# Reading an antibody interface on the UPF0146 protein AKJ37_00100

The surface this antibody Fv covers is a patch of loops, strand edges and short helical stretches, rich in acidic side chains. It belongs to the UPF0146 protein AKJ37_00100 from candidate division MSBL1. All structures and binding outcomes here are computational predictions, not laboratory measurements.

Target sequence: MAQWISENYSTADKIIEIGIGNTPQVISKLKEELENCELIATDIRKVDTPEGVKSVKDDITKPELSFYENADLIFSIRPPPDLHPQLNKIARRVKGDLLIKPADSEESPSWGELVNYRGAAFYILKLS

Starting design: VH: EVQLQQSGTVLARPGTSVKMSCKASGYTFTKFKMHWVKQRPGQGLEWIGSIQPLDGKTNYKQKFKGKAKLTAVTSASTAYMEVNSLTNEDSAVYYCTRREGNIGIGYWGQGTLVTVSA VL: DIQMTQTTSSLSASLGDRVTIGCRASQDIAISVNWYQQKPDGAVRLLIYYADELASGVPSRFSGSGSGTHFSLTISNLEQEDIGTYFCHQTYSKVKTFGSGTKLEIK

Modelled complex:
């Protein structure tokens, strides 16, 4: 997933991970590959992030939309399926692309285009 | 080593144009936007605009639209800025700049001094 | 374009002082503000990014704060080397803009 993002968003100015939790592996890889890009990670709690990646506390059910404005890509890894509508709503509100990697095929969103990349499967919704 | 080498000092008359260059080395030129910054003597920094060399897309501060033109020649790893219809207000040092990773501006050219006088 | 306003154009302070430099954005820009120092010789250095993150190699006496529309840079225990002009810079939009600068002088 990180490599796919790096290839398809190589000129992006701003990328946001929603719900980073304790899994910074993707955004850390993006930090190495996309040196031109602002990288912001949100979660319902403040979490530690690599240098150059800004950690922001935000509840996406009551989001501060200014954090998400002008994002070229918003992505979330294994989000709870009941949050899929809220992720979609934020992405549509700010007109940013949305990428979701579900935990498994049963938790797939009902929208977006399936991407199979080097054995990984995730969904992209192009809104920008 | 990332380096931004700018063209030399320009003495220009009012009403003419100047085109200055910024040659980049030490990195993949098309991976980063090039930004341009103006500074008049004793004045602050003023962002002019940016260009993405990969696709040629530009963004300008409103007051510089139609006044400055940004271009890039990827085969030469060189960005250019042309400033037209020169007046005394255009007398300044012009810098090309690049971001340092995900944090902020970290690379500055040495500057091109433009002096406009009758 | 987003305007960045630094109402104080120059500031005079003594060694060891704590100084605070303000910056206001014309719209909500969340945390997308960097602070730069320009030395008298013209050299420019990044101090703070994302409103409050200290850049590598910058002394801890520098700190940043703010979100939304109001931002500040604080210098504790002012030293002679801190002479220069300080700029806020918004990175929120594709059209980047600087504040007009605050010149810091030592009494």
């Amino acid at each position: 997933m990180a490599q796919w993002i790096s290839e398809n968003y190589s000129t992006a100015d701003k990328i946001i991970e929603i719900g980073i939790g304790n899994t910074p592996q993707v955004i850390s890889k993006l930090k190495e590959e996309l040196e031109n890009c602002e990288l912001i990670a949100t979660d319902i709690r403040k979490v530690d992030t690599p240098e150059g990646v800004k950690s922001v506390k935000d509840d996406i059910t009551k989001p501060e939309l200014s954090f998400y404005e002008n994002a070229d890509l918003i992505f979330s890894i294994r989000p709870p399926p009941d949050l899929h509508p809220q992720l979609n709503k934020i992405a549509r509100r700010v007109k940013g692309d949305l990428l979701i990697k579900p935990a498994d095929s049963e938790e797939s969103p009902s929208w977006g285009e399936l991407v199979n990349y080097r054995g990984a499967a995730f969904y992209i919704l192009k809104l920008s | 080593e990332v380096q931004l080498q700018q063209s030399g000092t320009v003495l220009a008359r009012p009403g003419t144009s100047v085109k200055m260059s910024c040659k980049a080395s030490g990195y993949t030129f098309t991976k980063f936007k090039m930004h341009w910054v103006k500074q008049r003597p004793g004045q602050g920094l003023e962002w002019i605009g940016s260009i993405q060399p990969l696709d040629g897309k530009t963004n300008y501060k409103q007051k510089f639209k139609g006044k400055a033109k940004l271009t890039a020649v990827t085969s030469a790893s060189t960005a250019y800025m042309e400033v037209n219809s020169l007046t005394n207000e255009d007398s300044a040092v012009y810098y090309c700049t690049r971001r340092e990773g995900n944090i902020g501006i970290g690379y500055w050219g040495q500057g091109t001094l433009v002096t406009v006088s009758a | 374009d987003i305007q960045m306003t630094q109402t104080t154009s120059s500031l005079s302070a003594s060694l060891g002082d704590r100084v605070t430099i303000g910056c206001r954005a014309s719209q909500d820009i969340a945390i997308s503000v960097n602070w730069y120092q320009q030395k008298p010789d013209g050299a420019v250095r990044l101090l703070i990014y994302y409103a409050d993150e200290l850049a590598s190699g910058v002394p801890s006496r520098f700190s940043g704060s703010g979100s939304g529309t109001h931002f500040s840079l604080t210098i504790s225990n002012l030293e002679q080397e801190d002479i220069g002009t300080y700029f806020c810079h918004q990175t929120y939009s594709k059209v980047k803009t600087f504040g007009s600068g605050t010149k810091l002088e030592i009494k």

Numbering runs sequentially along each chain and follows no antibody scheme. Binder residues are marked VH or VL, and unmarked residues are the target's. Each trial alters the baseline, the best design so far, and is compared with it.

At the outset, VH lies over Thr11, Asp13 and the loop around Asn36. VL covers Glu38, Lys54 and the stretch from Ser66 to Asn70.

## 1. VH G101N + VL A30Q

VH Gly101 in CDR-H3 only grazes Glu35 and Asn36, while VL Ala30 in CDR-L1 rests against Ser66 and Phe67. The variant scores far below the baseline and has no reliable pose. Both positions may need small residues, but either change alone could be responsible.

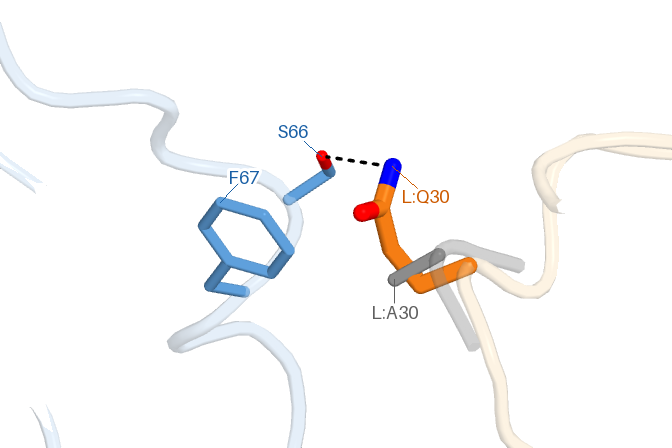
VL A30Q is shown near Ser66 and Phe67, with the old side chain gray, the new one orange and target residues blue. Dashes in these pictures mark polar contacts in a single prediction; the discussion ignores those that don't recur across predictions.

## 2. VH K31Y

VH Lys31 in CDR-H1 makes only glancing contact with Glu33 and Asn36. With tyrosine there, predicted affinity is much lower, and the complex cannot be modelled with confidence. Such faint contacts hardly explain the drop, though a positive charge may help near this acidic surface.

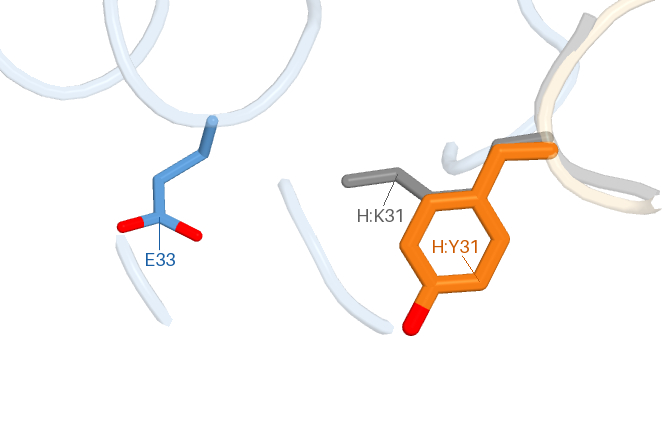
VH K31Y is shown near Glu33, with the variant laid onto the baseline pose.

## 3. VH N102E

VH Asn102 in CDR-H3 lies against Lys31 and Leu39 and hydrogen-bonds to the backbone of Leu34 and Cys37. Its own backbone bonds to that of Glu35. The glutamate variant is far inferior by the score, and its placement is uncertain. Glutamate is longer, negatively charged and unable to donate side-chain hydrogen bonds, so it probably suits backbone carbonyls poorly.

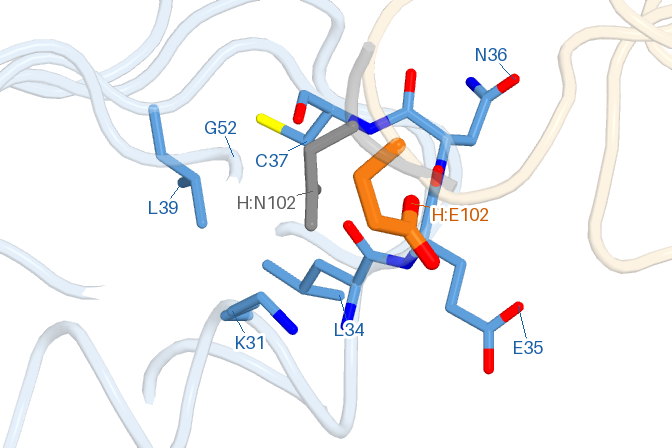
VH N102E, laid onto the baseline pose, is shown among Lys31, Leu34 to Cys37, Leu39 and Gly52.

## 4. VH Q52N

VH Gln52 in CDR-H2 leans on Thr11. Asparagine, the same amide with one carbon less, is predicted to bind worse. No dependable pose emerges, but the shorter side chain may fail to reach Thr11.

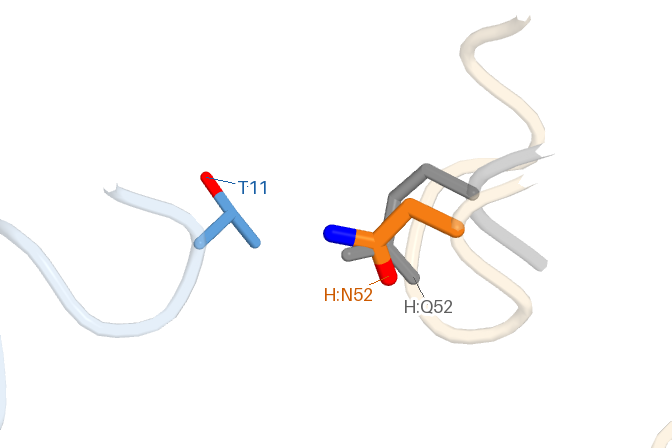
VH Q52N is shown beside Thr11.

## 5. VL Y92H

VL Tyr92 in CDR-L3 sits against Glu69, and its backbone hydrogen-bonds to Asn70. Histidine scores far above it, and this variant becomes the baseline.

VL His92 keeps both contacts and adds a hydrogen bond to Glu69. Elsewhere, VL Asp28 gains a hydrogen bond to Ser66, while VL Tyr49 loses touch with Gly52. The smaller ring likely places a donor where the carboxylate can use it.

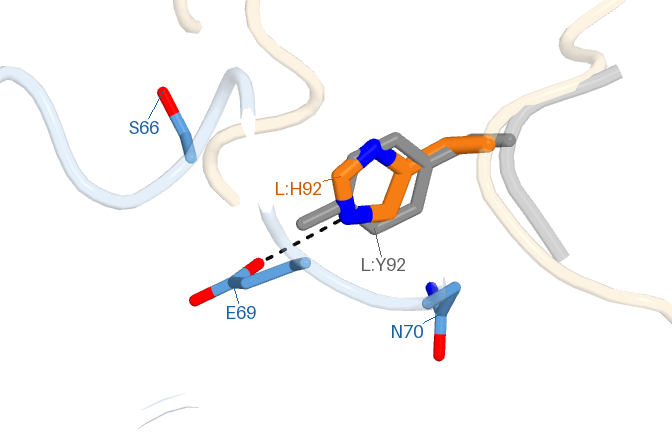
VL Y92H is shown with Ser66, Glu69 and Asn70.

## 6. VH I103P + VL S93T

VH Ile103 in CDR-H3 just brushes Gly52, and VL Ser93 in CDR-L3 does the same to Asn70. Predicted affinity is much higher, so both changes enter the baseline.

VH Pro103 settles against Glu38, whereas VL Thr93 remains peripheral. VH Lys31 gains a salt bridge to Glu35, and VH Arg99 now lies against Asn36 and hydrogen-bonds to its backbone. In exchange, VH Asn102 loses its bonds to Leu34 and Cys37, and VL Asp52 its salt bridge to Lys54. Proline restricts the backbone and may reshape CDR-H3, but this trial cannot separate the two changes.

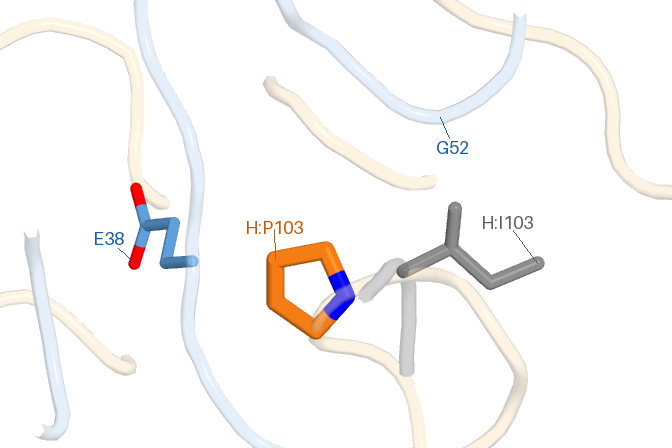
VH I103P is shown with Glu38 and Gly52.

## 7. VL Y50K

VL Tyr50 in CDR-L2 packs against Glu38 and Lys54 and hydrogen-bonds to Glu38. The lysine variant is predicted to bind far worse and yields no trustworthy pose. Although lysine could pair with Glu38, it probably misses the ring's broad packing and repels Lys54.

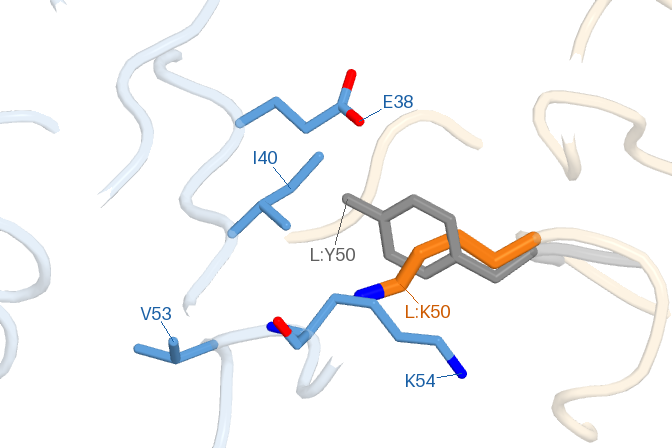
VL Y50K, laid onto the baseline pose, is shown with Glu38, Ile40, Val53 and Lys54.

## 8. VH R99F + VL I31F

VH Arg99 in CDR-H3 engages Asn36 through packing and a hydrogen bond to its backbone. VL Ile31 in CDR-L1 nestles against Lys54 and Phe67. The pair scores far below the baseline, with no clear binding geometry. Phenylalanine cannot supply the arginine's hydrogen bond and may crowd the isoleucine's site; either could account for the result.

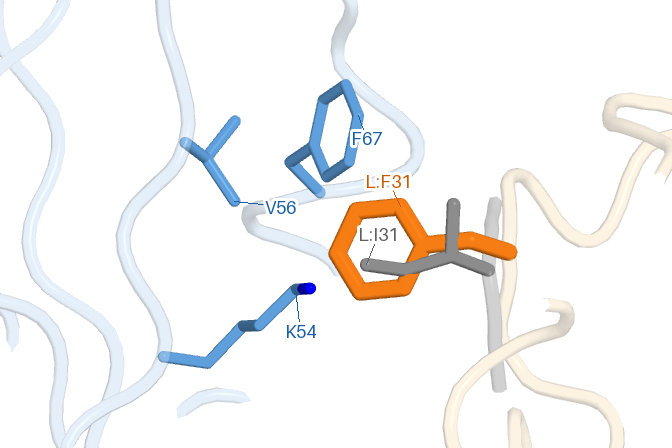
VL I31F, laid onto the baseline pose, is shown with Lys54, Val56 and Phe67.

## 9. VL T93S

VL Thr93 has only a faint contact with Asn70. Restoring serine leaves predicted affinity about the same, and the baseline keeps threonine. Serine touches Asn70 just as lightly. This reversion points to VH I103P as the source of the gain in trial 6.

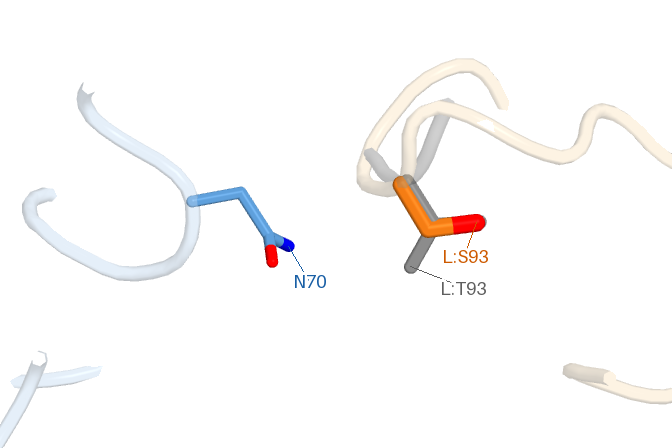
VL T93S is shown beside Asn70.

## 10. VH L54I

VH Leu54 in CDR-H2 rests on Thr11. Isoleucine scores about level with it and is not adopted. The new side chain scarcely reaches Thr11, which suggests that close packing from this position contributes little.

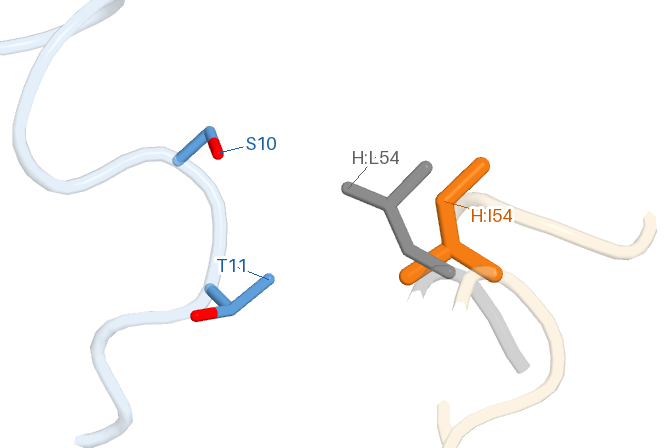
VH L54I is shown with Ser10 and Thr11.

## 11. VH F32H + VH D55H

VH Phe32 in CDR-H1 lies across Glu35 and Asn36, and VH Asp55 in CDR-H2 skims Thr11. By the score, this variant is far inferior.

VH His32 touches and hydrogen-bonds to Asn36 but no longer packs against Glu35, while VH His55 leans on Thr11. The backbone of VH Lys33 loses its bond to Asn36, and VH Leu54 and VL Asp28 lose their packing on Thr11 and Ser66, respectively. The new contacts apparently fail to compensate, though neither change can be singled out.

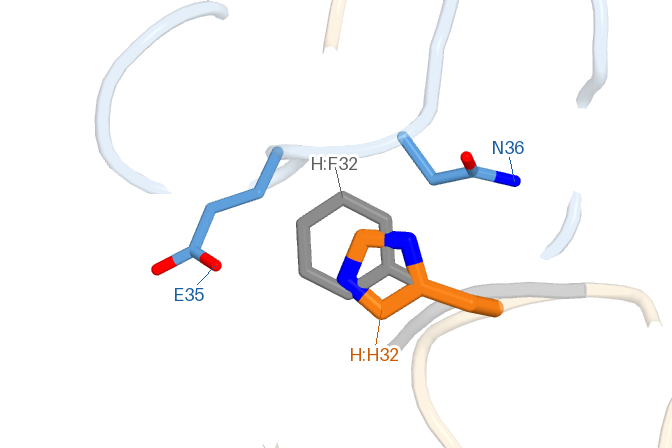
VH F32H is shown with Glu35 and Asn36.

## 12. VL Q27W

VL Gln27 in CDR-L1 is at the fringe of Glu69. The tryptophan variant is predicted to bind about equally well, so the baseline stands. VL Trp27 does hydrogen-bond to Glu69, but an exposed bond competes with water and may bring little net benefit.

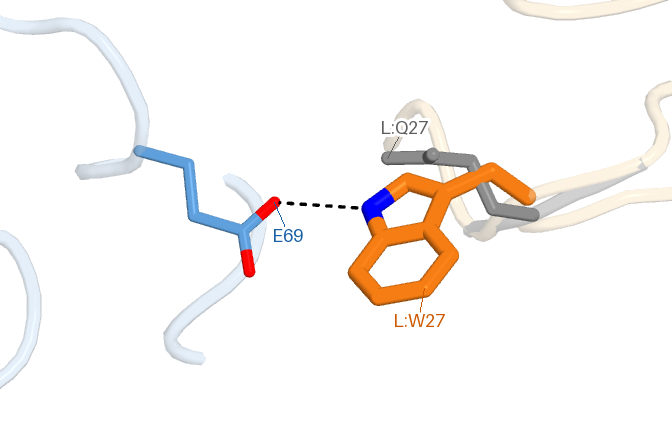
VL Q27W is shown beside Glu69.

## 13. VH R99W + VL E53K

VH Arg99 holds the backbone of Asn36, and VL Glu53 in CDR-L2 forms a salt bridge with Lys54. Predicted affinity is far lower, and the pose is unresolved. The charge reversal probably repels Lys54, and tryptophan may fit the arginine's site poorly. Both aromatic replacements of VH Arg99 come with a second change, so its own importance remains unproven.

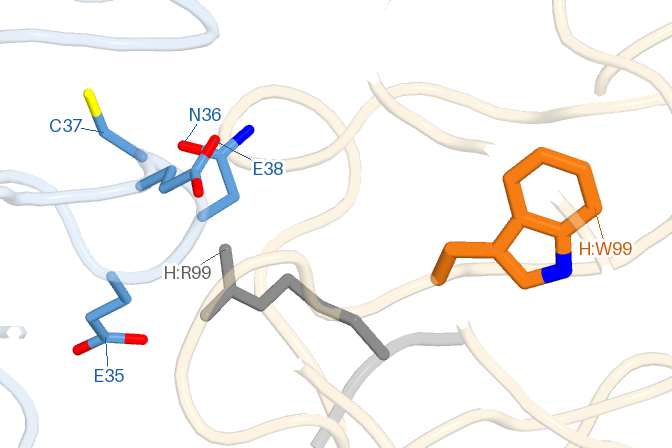
VH R99W is shown with Glu35, Asn36, Cys37 and Glu38.

## 14. VH F32N + VH K33Y

VH Phe32 covers Glu35 and Asn36. Its neighbour VH Lys33 forms a salt bridge with Asp13 and bonds to Asn36 through its backbone. The variant scores below the baseline.

VH Asn32 hydrogen-bonds to Glu35 and touches Asn36, while VH Tyr33 trades the lysine's contacts for a bond to the backbone of Thr11. VL Lys96 picks up Asp13 and VH Thr28 bonds to Glu35, but VH Lys31 loses its salt bridge and VH Pro103 leaves Glu38. The substitute contacts seem to be worth less, and the two changes cannot be weighed separately.

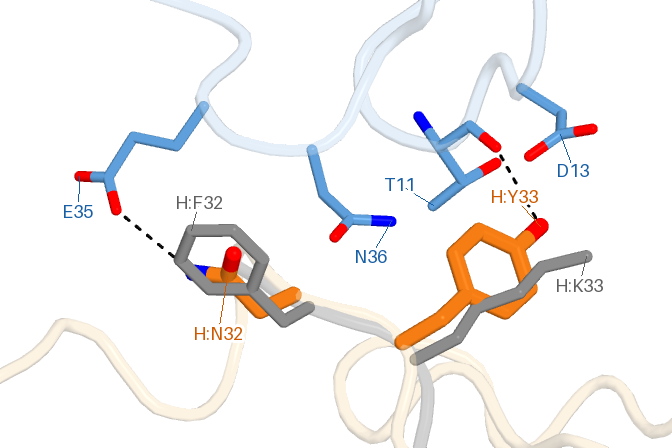
VH F32N + VH K33Y is shown with Thr11, Asp13, Glu35 and Asn36.

## 15. VL K94E

VL Lys94 in CDR-L3 forms salt bridges with both Asp13 and Asp72. With glutamate there, the design is predicted to bind much worse.

The binder shifts, and VL Glu94 hydrogen-bonds to Ser108 instead. Contacts from VH Lys31 to Glu35, VH Lys33 to Asn36 and VH Gln52 to Thr11 disappear. Repulsion from the two aspartates is the likely cause.

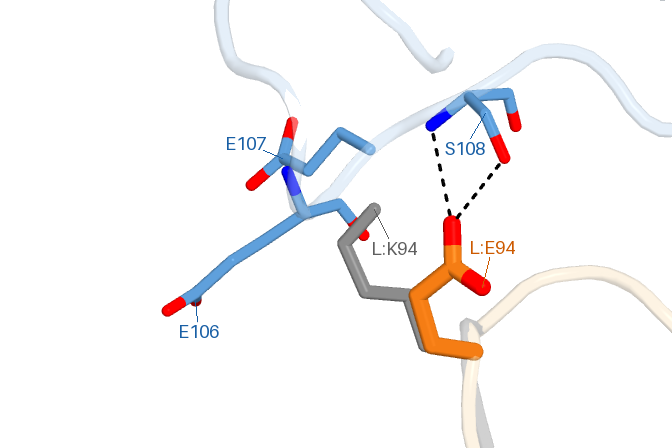
VL K94E is shown with Glu106, Glu107 and Ser108, with the old binder laid onto the new pose.

## What this surface asks of a binder

The best design is the one from trial 6, carrying VH I103P + VL Y92H + VL S93T. It scores far above the start, and its interface is modelled with confidence.

Final design: VH: EVQLQQSGTVLARPGTSVKMSCKASGYTFTKFKMHWVKQRPGQGLEWIGSIQPLDGKTNYKQKFKGKAKLTAVTSASTAYMEVNSLTNEDSAVYYCTRREGNPGIGYWGQGTLVTVSA VL: DIQMTQTTSSLSASLGDRVTIGCRASQDIAISVNWYQQKPDGAVRLLIYYADELASGVPSRFSGSGSGTHFSLTISNLEQEDIGTYFCHQTHTKVKTFGSGTKLEIK

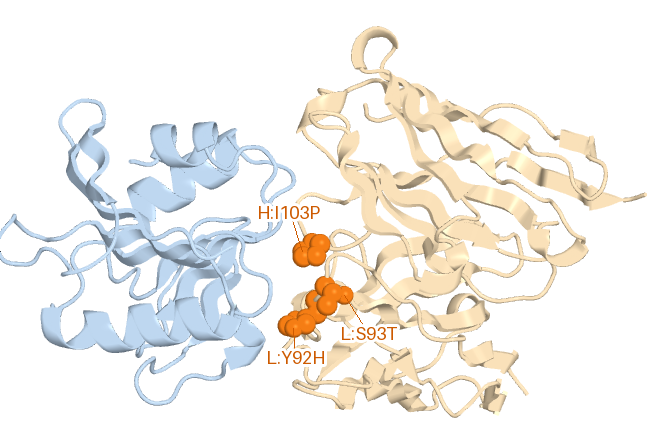
The final complex is shown with the target pale blue, the binder pale orange and side chains that differ from the start as orange spheres.

The predictions favor positive charges facing the target's acids: VL Lys94 at Asp13 and Asp72, VH Lys31 at Glu35 and, less certainly, VH Lys33 at Asp13. They also favor a compact hydrogen-bond donor at VL 92 for Glu69, proline at VH 103 against Glu38, tyrosine at VL 50 across Glu38 and Lys54, and glutamine's reach at VH 52.

Evidence from paired changes more tentatively supports keeping VH Phe32 and VH Arg99 at Asn36, VL Ala30 and VL Ile31 at Phe67, and VL Glu53 at Lys54. VL 27, VL 93 and VH 54 tolerate the alternatives tried.

The predictions argue against glutamate at VL 94 or VH 102, lysine facing Lys54, and trading the interface's basic residues for aromatic rings. An added hydrogen bond is no guarantee of higher predicted affinity, especially when established contacts are lost along the way.